User: The target is a pentatricopeptide repeat-containing protein from Solanaceae.

Target sequence: MALKMESSLEPHVEGFYALLESLMKFNLTRLALEVFYLMKLRGCDPDKLTFKLLINGLESNEETNLSAFVRQEAEKYYGQSLDFLDETEEEVPRLKPMY

Starting minibinder: PSEEEKKLMKLKKKAVELLQILAEEGKKMSQEEKIKMLMKIFKLLAIVAKGGLHEGIIPIVLYTLKTVAKVGIEISPDEIEKRTREVLKNLA

Structure prediction before any mutation:
């Protein structure tokens, strides 16, 4: 594609993260949650950075019940501590290692 | 590919072409022109996704949303949400 828009690439965690980030900038928290489930349906497991983006965005928009639900989903992957949510930006594992 | 798949490929290509024009020329457009073109892009993507041609839809939606911000389209969050959902629901 002449646009170089990544339309030929299979979506993966990084692509879904970018979409979620864009949706949060538009304050579309409910749609972001729908995309989160689409991500899992398409075989892409959310990482810690993805959960942090979702949870922080939901709480910033006063979606406390949805944030609690997403916290429960994160516990399935990382256990109940969820320490990464309280870490500074430098301490959160990156979405994709730089190799 | 089938005749239906060929039609969907043409529609996806058209959506990408319109998105390119919007991204490159959108700052020169009136809000009415930007919104009309944006709605056509979303409509084409929904048709393509509903027809089962899912390849590349997520990246195109992402770039569409980035373009809304880039060229300053004044559109309500509710309308963006509605149109984006209409595309993405077909990928489930």
């Amino acid at each position: 594609m002449a646009l170089k828009m990544e339309s030929s690439l299979e979506p993966h965690v990084e692509g879904f993260y970018a979409l979620l980030e864009s949706l949060m900038k538009f304050n579309l928290t409910r749609l972001a949650l729908e995309v989160f489930y689409l991500m899992k349906l398409r075989g892409c497991d959310p990482d810690k950075l993805t959960f942090k983006l979702l949870i922080n965005g939901l709480e910033s928009n006063e979606e406390t019940n949805l944030s609690a639900f997403v916290r429960q989903e994160a516990e399935k992957y990382y256990g109940q501590s969820l320490d990464f949510l309280d870490e500074t930006e430098e301490e959160v594992p990156r979405l994709k290692p730089m190799y | 590919p089938s005749e239906e798949e060929k039609k969907l490929m043409k529609l996806k290509k058209k959506a990408v072409e319109l998105l390119q024009i919007l991204a490159e020329e959108g700052k020169k457009m009136s809000q009415e022109e930007k919104i009309k073109m944006l709605m056509k892009i979303f409509k084409l993507l929904a048709i393509v996704a509903k027809g089962g041609l899912h390849e590349g839809i997520i990246p195109i939606v992402l770039y569409t949303l980035k373009t809304v911000a880039k060229v300053g389209i004044e559109i309500s969050p509710d309308e963006i949400e509605k149109r984006t959902r209409e595309v993405l629901k077909n990928l489930a």

All structures and binding effects here are computed predictions, not measurements. How is binding affected by the binder edit L91V?

Model: It isn't, really, in the predictions, so the baseline stands. Leu91, on helix 4, rests against target Leu38 and makes a backbone hydrogen bond to target Arg42. The shorter valine only grazes both, at little apparent cost.

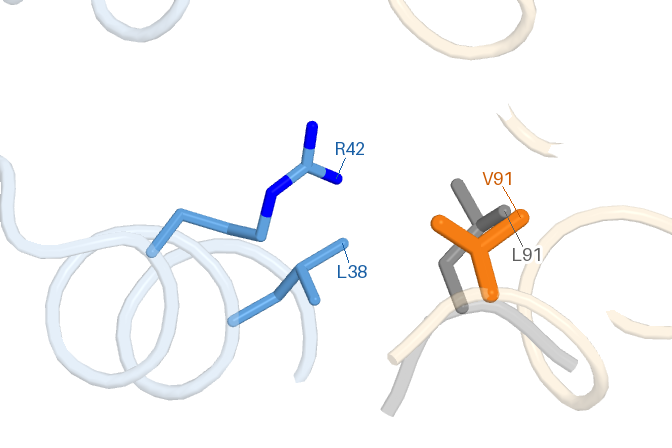
L91V near target Leu38 and Arg42, with the old side chain gray, the new one orange and target residues blue. Only one of the repeated predictions is pictured each time, with dashes for its possible hydrogen bonds; the discussion ignores those that don't recur across predictions.

User: Consider I60L, L65W and P77W together. Do they raise, lower or preserve binding?

Model: They lower predicted binding sharply. Binder Ile60 has no steady contact, while Leu65 and Pro77 skim the patch around target Phe26. The mutant cannot be placed reliably. Tryptophans may crowd that patch, but no edit is isolated.

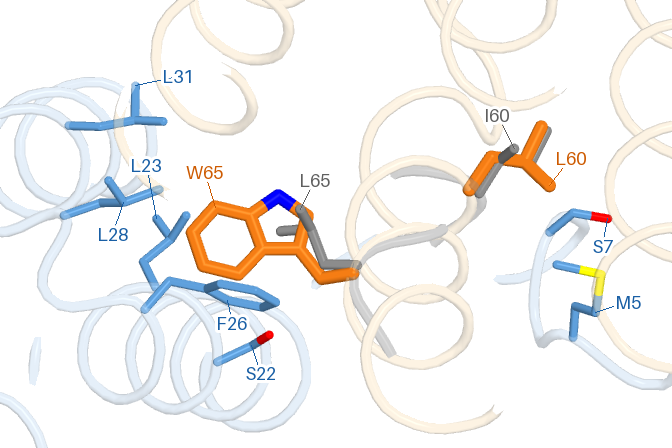
L65W and I60L overlaid on the baseline pose, near target Met5, Leu23 and Phe26.

User: Does the H54Q, G56E, T84R mutant bind less or more avidly than the baseline?

Model: Far less avidly, as modelled. Binder His54 and Gly56 sit in a loop with little target contact, while Thr84 meets target Leu31. No dependable pose emerges. Charged arginine may suit that leucine poorly, though the loop edits could also contribute.

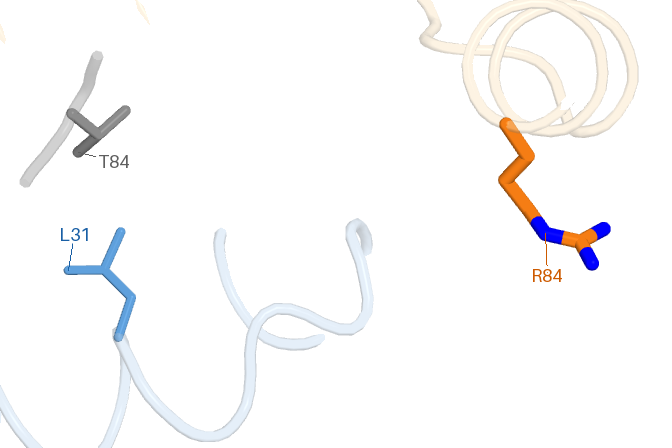
T84R overlaid on the baseline pose, beside target Leu31.

User: Is the P59I, L65Q, L91Q mutant a poorer binder than the baseline?

Model: Yes, it is predicted to be much poorer. Binder Pro59 brushes target Glu6 and Leu9, and both replaced leucines face hydrophobic target residues. Polar glutamines may fit badly there, but the mutant's placement is uncertain and the effects cannot be separated.

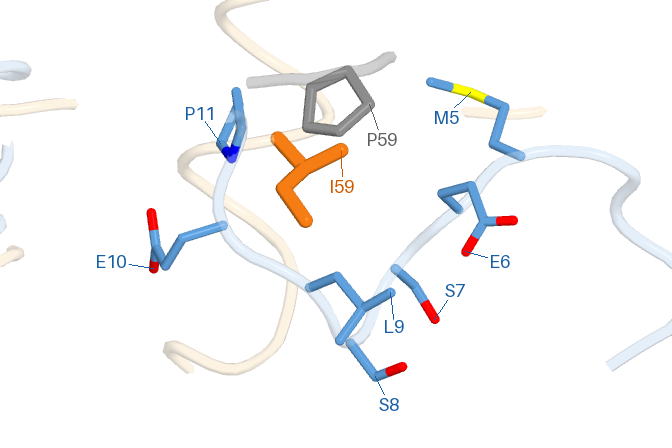
P59I beside target residues Met5 through Pro11.

User: How is binding affected by E81I?

Model: Negatively, by prediction. Glu81, on helix 4, lies against target Leu28 and Leu31, yet hydrophobic isoleucine yields no reliable pose. Glutamate's flexible, unbranched stem may fit better while leaving its charge in water.

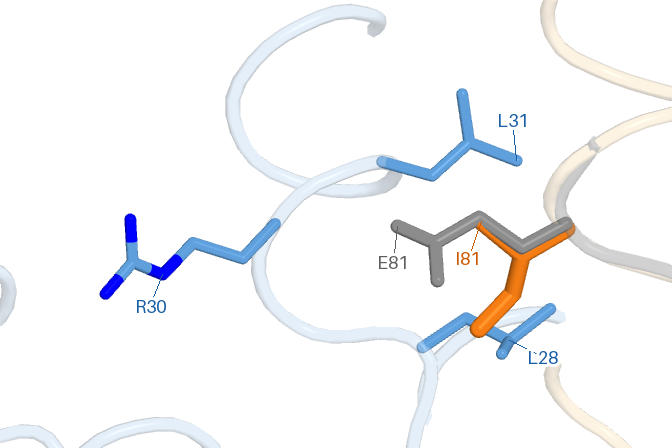
E81I overlaid on the baseline pose, near target Leu28, Arg30 and Leu31.

User: Consider Q20I. Does it raise, lower or preserve binding?

Model: It lowers computed binding. Gln20, on helix 1, only grazes target Ala2, and the mutant has no clear placement. So faint a contact doesn't explain the loss.

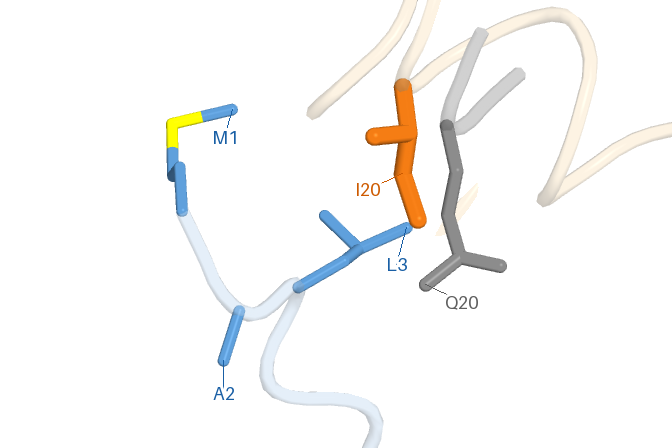
Q20I near target Met1, Ala2 and Leu3.

User: Does the E55N, I58L, E81V mutant bind less or more avidly?

Model: Less avidly, the predictions say. Binder Glu55 has no steady partner, Ile58 nestles against target Pro11 and Phe16, and the mutant's pose is unresolved. Valine at 81 may share isoleucine's drawback of branching near the backbone, but it is not tested alone.

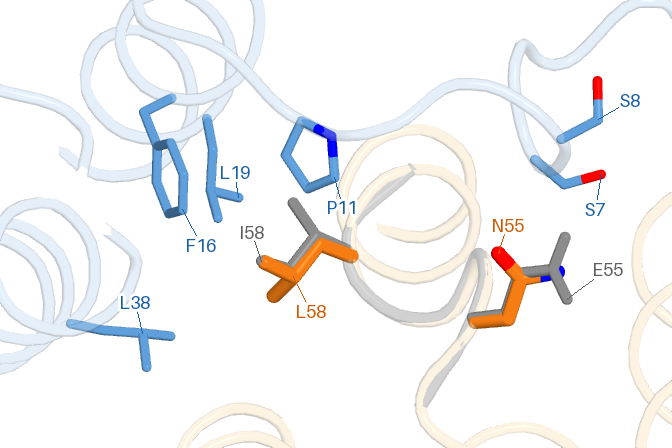
I58L and E55N overlaid on the baseline pose, near target Ser7, Pro11 and Phe16.

User: Is the I80L mutant a poorer binder than the baseline?

Model: No, it is predicted to be far better and becomes the baseline. Ile80, on helix 4, contacts target Leu28. Leucine keeps that contact and adds target Phe26. Moving the branch outward apparently lets a side chain of the same size reach both.

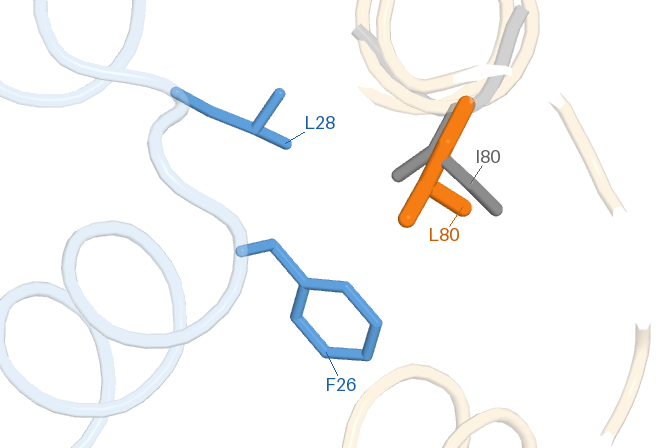
I80L beside target Phe26 and Leu28.

User: How is binding affected by V68A, A69E and R85M?

Model: Very negatively, as modelled. Binder Val68 leans on target Phe26, Ala69 lies near that ring, and Arg85 forms a salt bridge with target Glu34. The mutant has no trustworthy pose. Reduced packing, a charge beside the ring or the missing bridge could each matter.

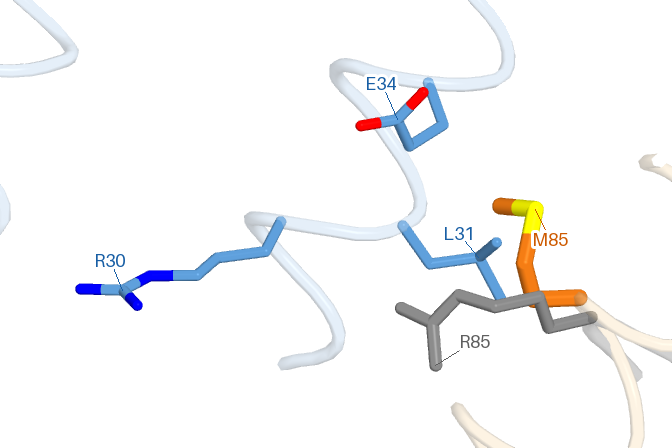
R85M near target Arg30, Leu31 and Glu34.

User: Consider L80F. Does it raise, lower or preserve binding?

Model: It greatly lowers predicted binding, so Leu80 stays. Phenylalanine still meets target Phe26 and Leu28, and binder Ile58 gains target Leu19. Those contacts don't explain the drop, though the ring may be too bulky to sit comfortably.

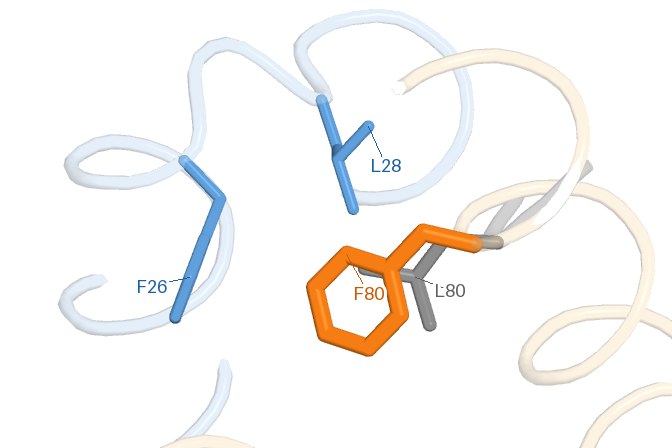
L80F beside target Phe26 and Leu28.

User: Does the K13L, L65S, A69F mutant bind less or more avidly?

Model: Much less avidly, by prediction. Binder Lys13 has no steady contact, Leu65 now presses on target Leu23, and Ala69 skims target Phe26. The mutant cannot be positioned with confidence. Serine may give up hydrophobic packing, or phenylalanine may crowd the target's ring.

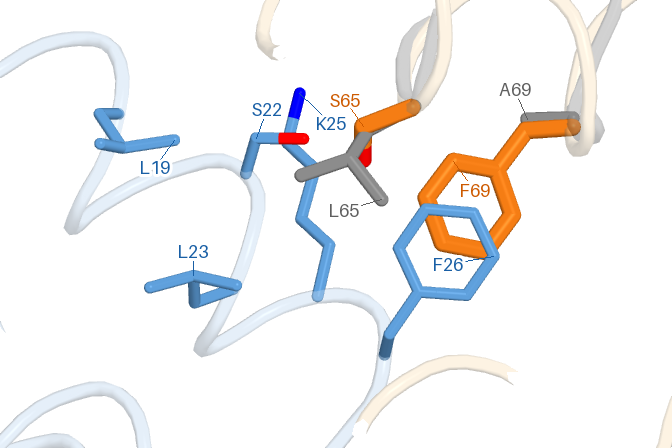
L65S and A69F overlaid on the baseline pose, near target Ser22, Leu23 and Phe26.

User: Is the K13E, H54A, E55S mutant a poorer binder?

Model: Yes, it is expected to be poorer. Binder position 13 still lacks a partner, and 54 still grazes target Arg42. Glu55 rests on target Ser7 in this baseline, whereas serine only brushes target Ser7 and Leu9. These small shifts don't clearly explain the loss.

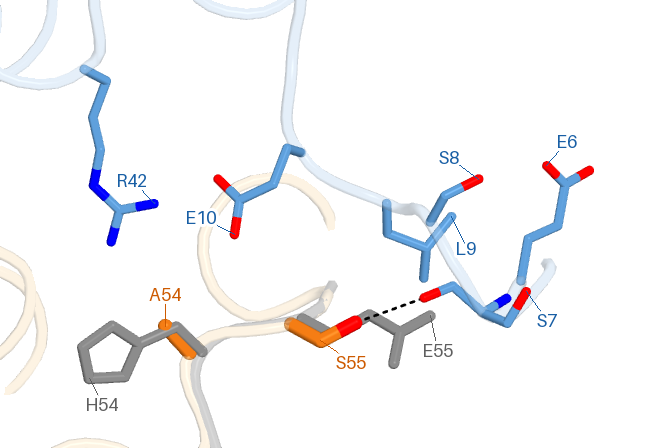
E55S and H54A near target Ser7, Leu9 and Arg42.

User: How is binding affected by K13F, E55V and L62A?

Model: Positively, in the predictions, and all three join Leu80 in the baseline. Binder Phe13 has no steady contact, and Val55 trades target Ser7 for a light touch on Leu9. On helix 3, Ala62 keeps target Ala18 and adds target Leu19, which binder Ile58 and Leu88 now reach too. Binder Arg85 loses packing against target Glu34 but retains the salt bridge. A smaller residue at 62 may let the helices settle closer, though no mutant isolates it.

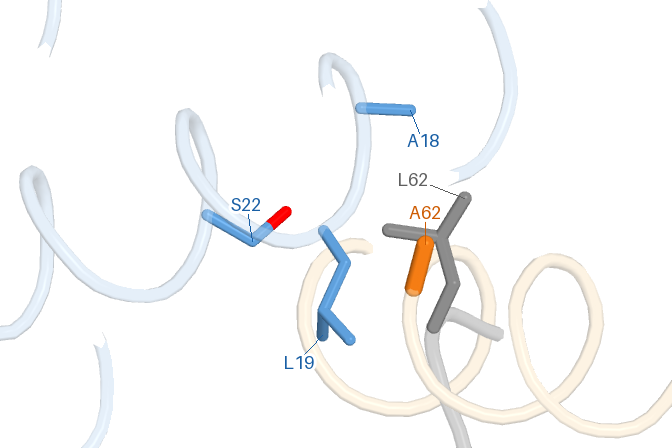
L62A near target Ala18, Leu19 and Ser22.

User: Consider L88F. Does it raise, lower or preserve binding?

Model: It lowers modelled binding steeply. Leu88, on helix 4, contacts target Leu19, and phenylalanine adds target Val35. As at position 80, a ring may strain a space that suits leucine, despite the added contact.

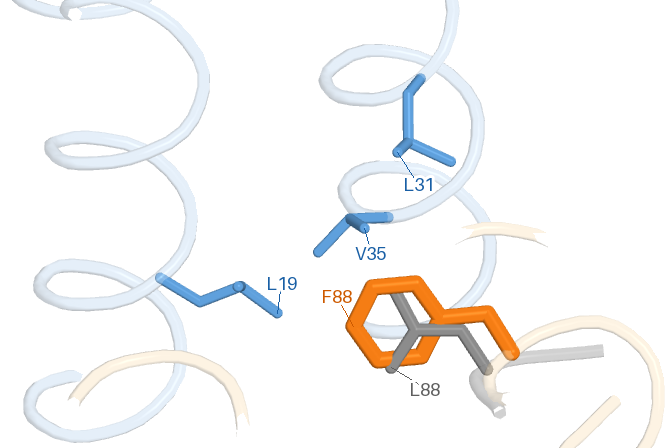
L88F near target Leu19, Leu31 and Val35.

User: Does the Q20Y mutant bind less or more avidly?

Model: About equally avidly, as computed, so Gln20 stays. Neither side chain holds a target contact in this background, which may be why the swap is tolerated.

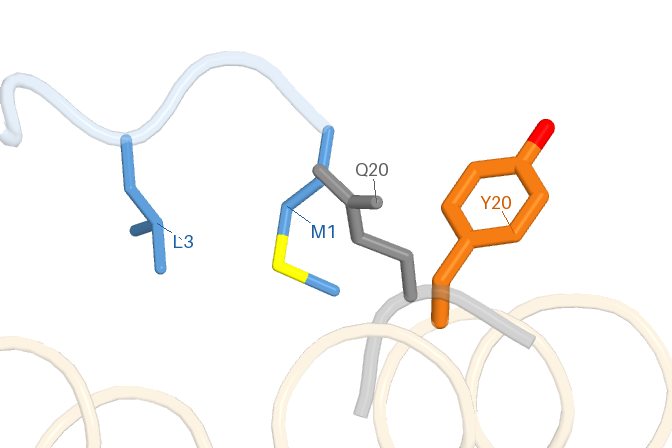
Q20Y near target Met1 and Leu3.

User: Is the H54Y mutant a poorer binder?

Model: No, it is predicted to be about equivalent, and His54 stays. This loop histidine now hydrogen-bonds to target Arg42, while tyrosine lies against that arginine instead. One interaction plausibly offsets the other.

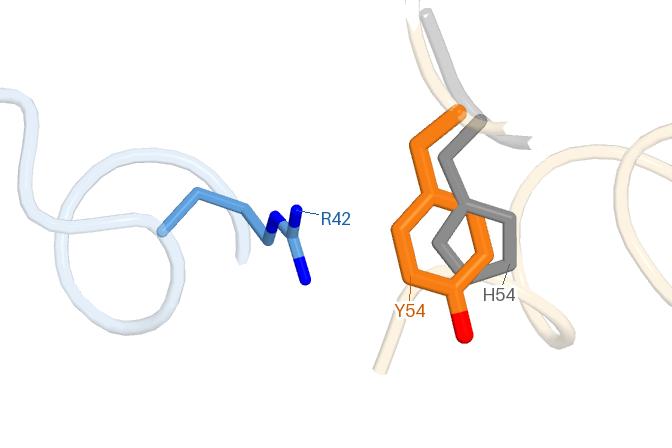
H54Y beside target Arg42.

User: How is binding affected by K12S?

Model: Hardly at all, by prediction, so the baseline holds. Neither lysine nor serine at this helix 1 position steadily engages the target.

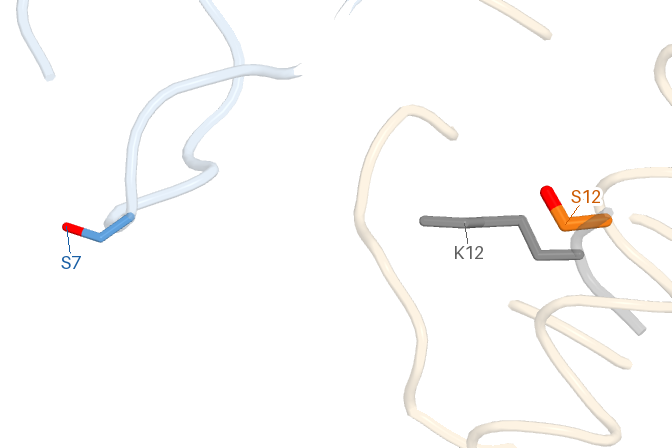
K12S with target Ser7.

User: Consider I60R. Does it raise, lower or preserve binding?

Model: It roughly preserves predicted binding and is not carried forward. Ile60, on helix 3, has no steady partner. Arginine forms a salt bridge with target Glu6, and binder Val61 gains target Leu19. The cost of ordering and desolvating arginine may cancel those gains.

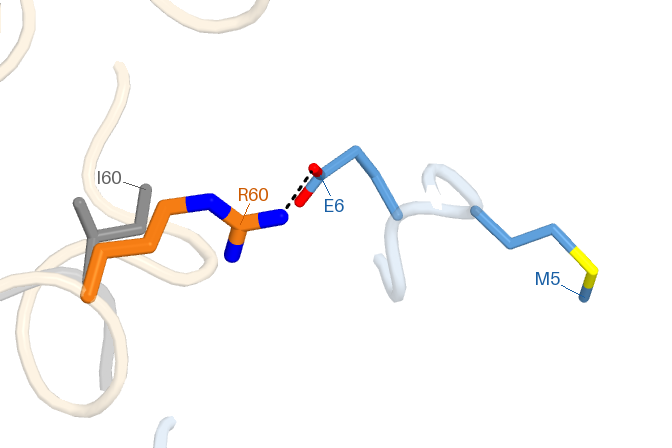
I60R near target Met5 and Glu6.

User: Which design is best overall, and what does this target want?

Model: The best carries K13F, E55V, L62A and I80L. It is predicted to bind far better than the start, with a confidently modelled interface.

Its sequence: PSEEEKKLMKLKFKAVELLQILAEEGKKMSQEEKIKMLMKIFKLLAIVAKGGLHVGIIPIVAYTLKTVAKVGIEISPDELEKRTREVLKNLA

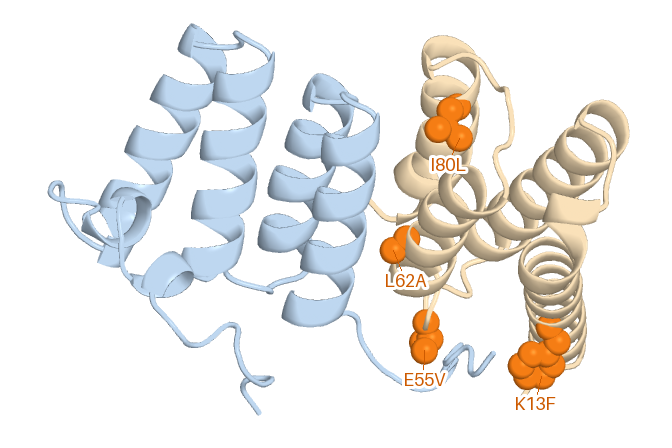
The whole complex, with the target pale blue, the binder pale orange and side chains that differ from the start as orange spheres.

The predictions favor closely fitted, mostly aliphatic side chains on binder helices 3 and 4. On helix 3, Ile58 covers target Gly15, Phe16 and Leu19, small Ala62 meets target Ala18 and Leu19, and Leu65 lies on target Ser22 and Leu23. Binder Val68 and Ala69 both contact target Phe26.

On helix 4, Leu80, the clearest single gain, spans target Phe26 and Leu28. Leu88 meets target Leu19, and Leu91, where valine is tolerated, meets target Leu38. Binder Glu81, Thr84 and Arg85 gather around target Leu31. The polar links run from Arg85 to target Glu34, and from His54 and Leu91's backbone to target Arg42.

The predictions disfavor phenylalanine at binder positions 80 and 88, and isoleucine at 20 and 81. Every mutant replacing Leu65 also fares badly, though always alongside other edits. Fit appears to matter more than added bulk or an extra salt bridge.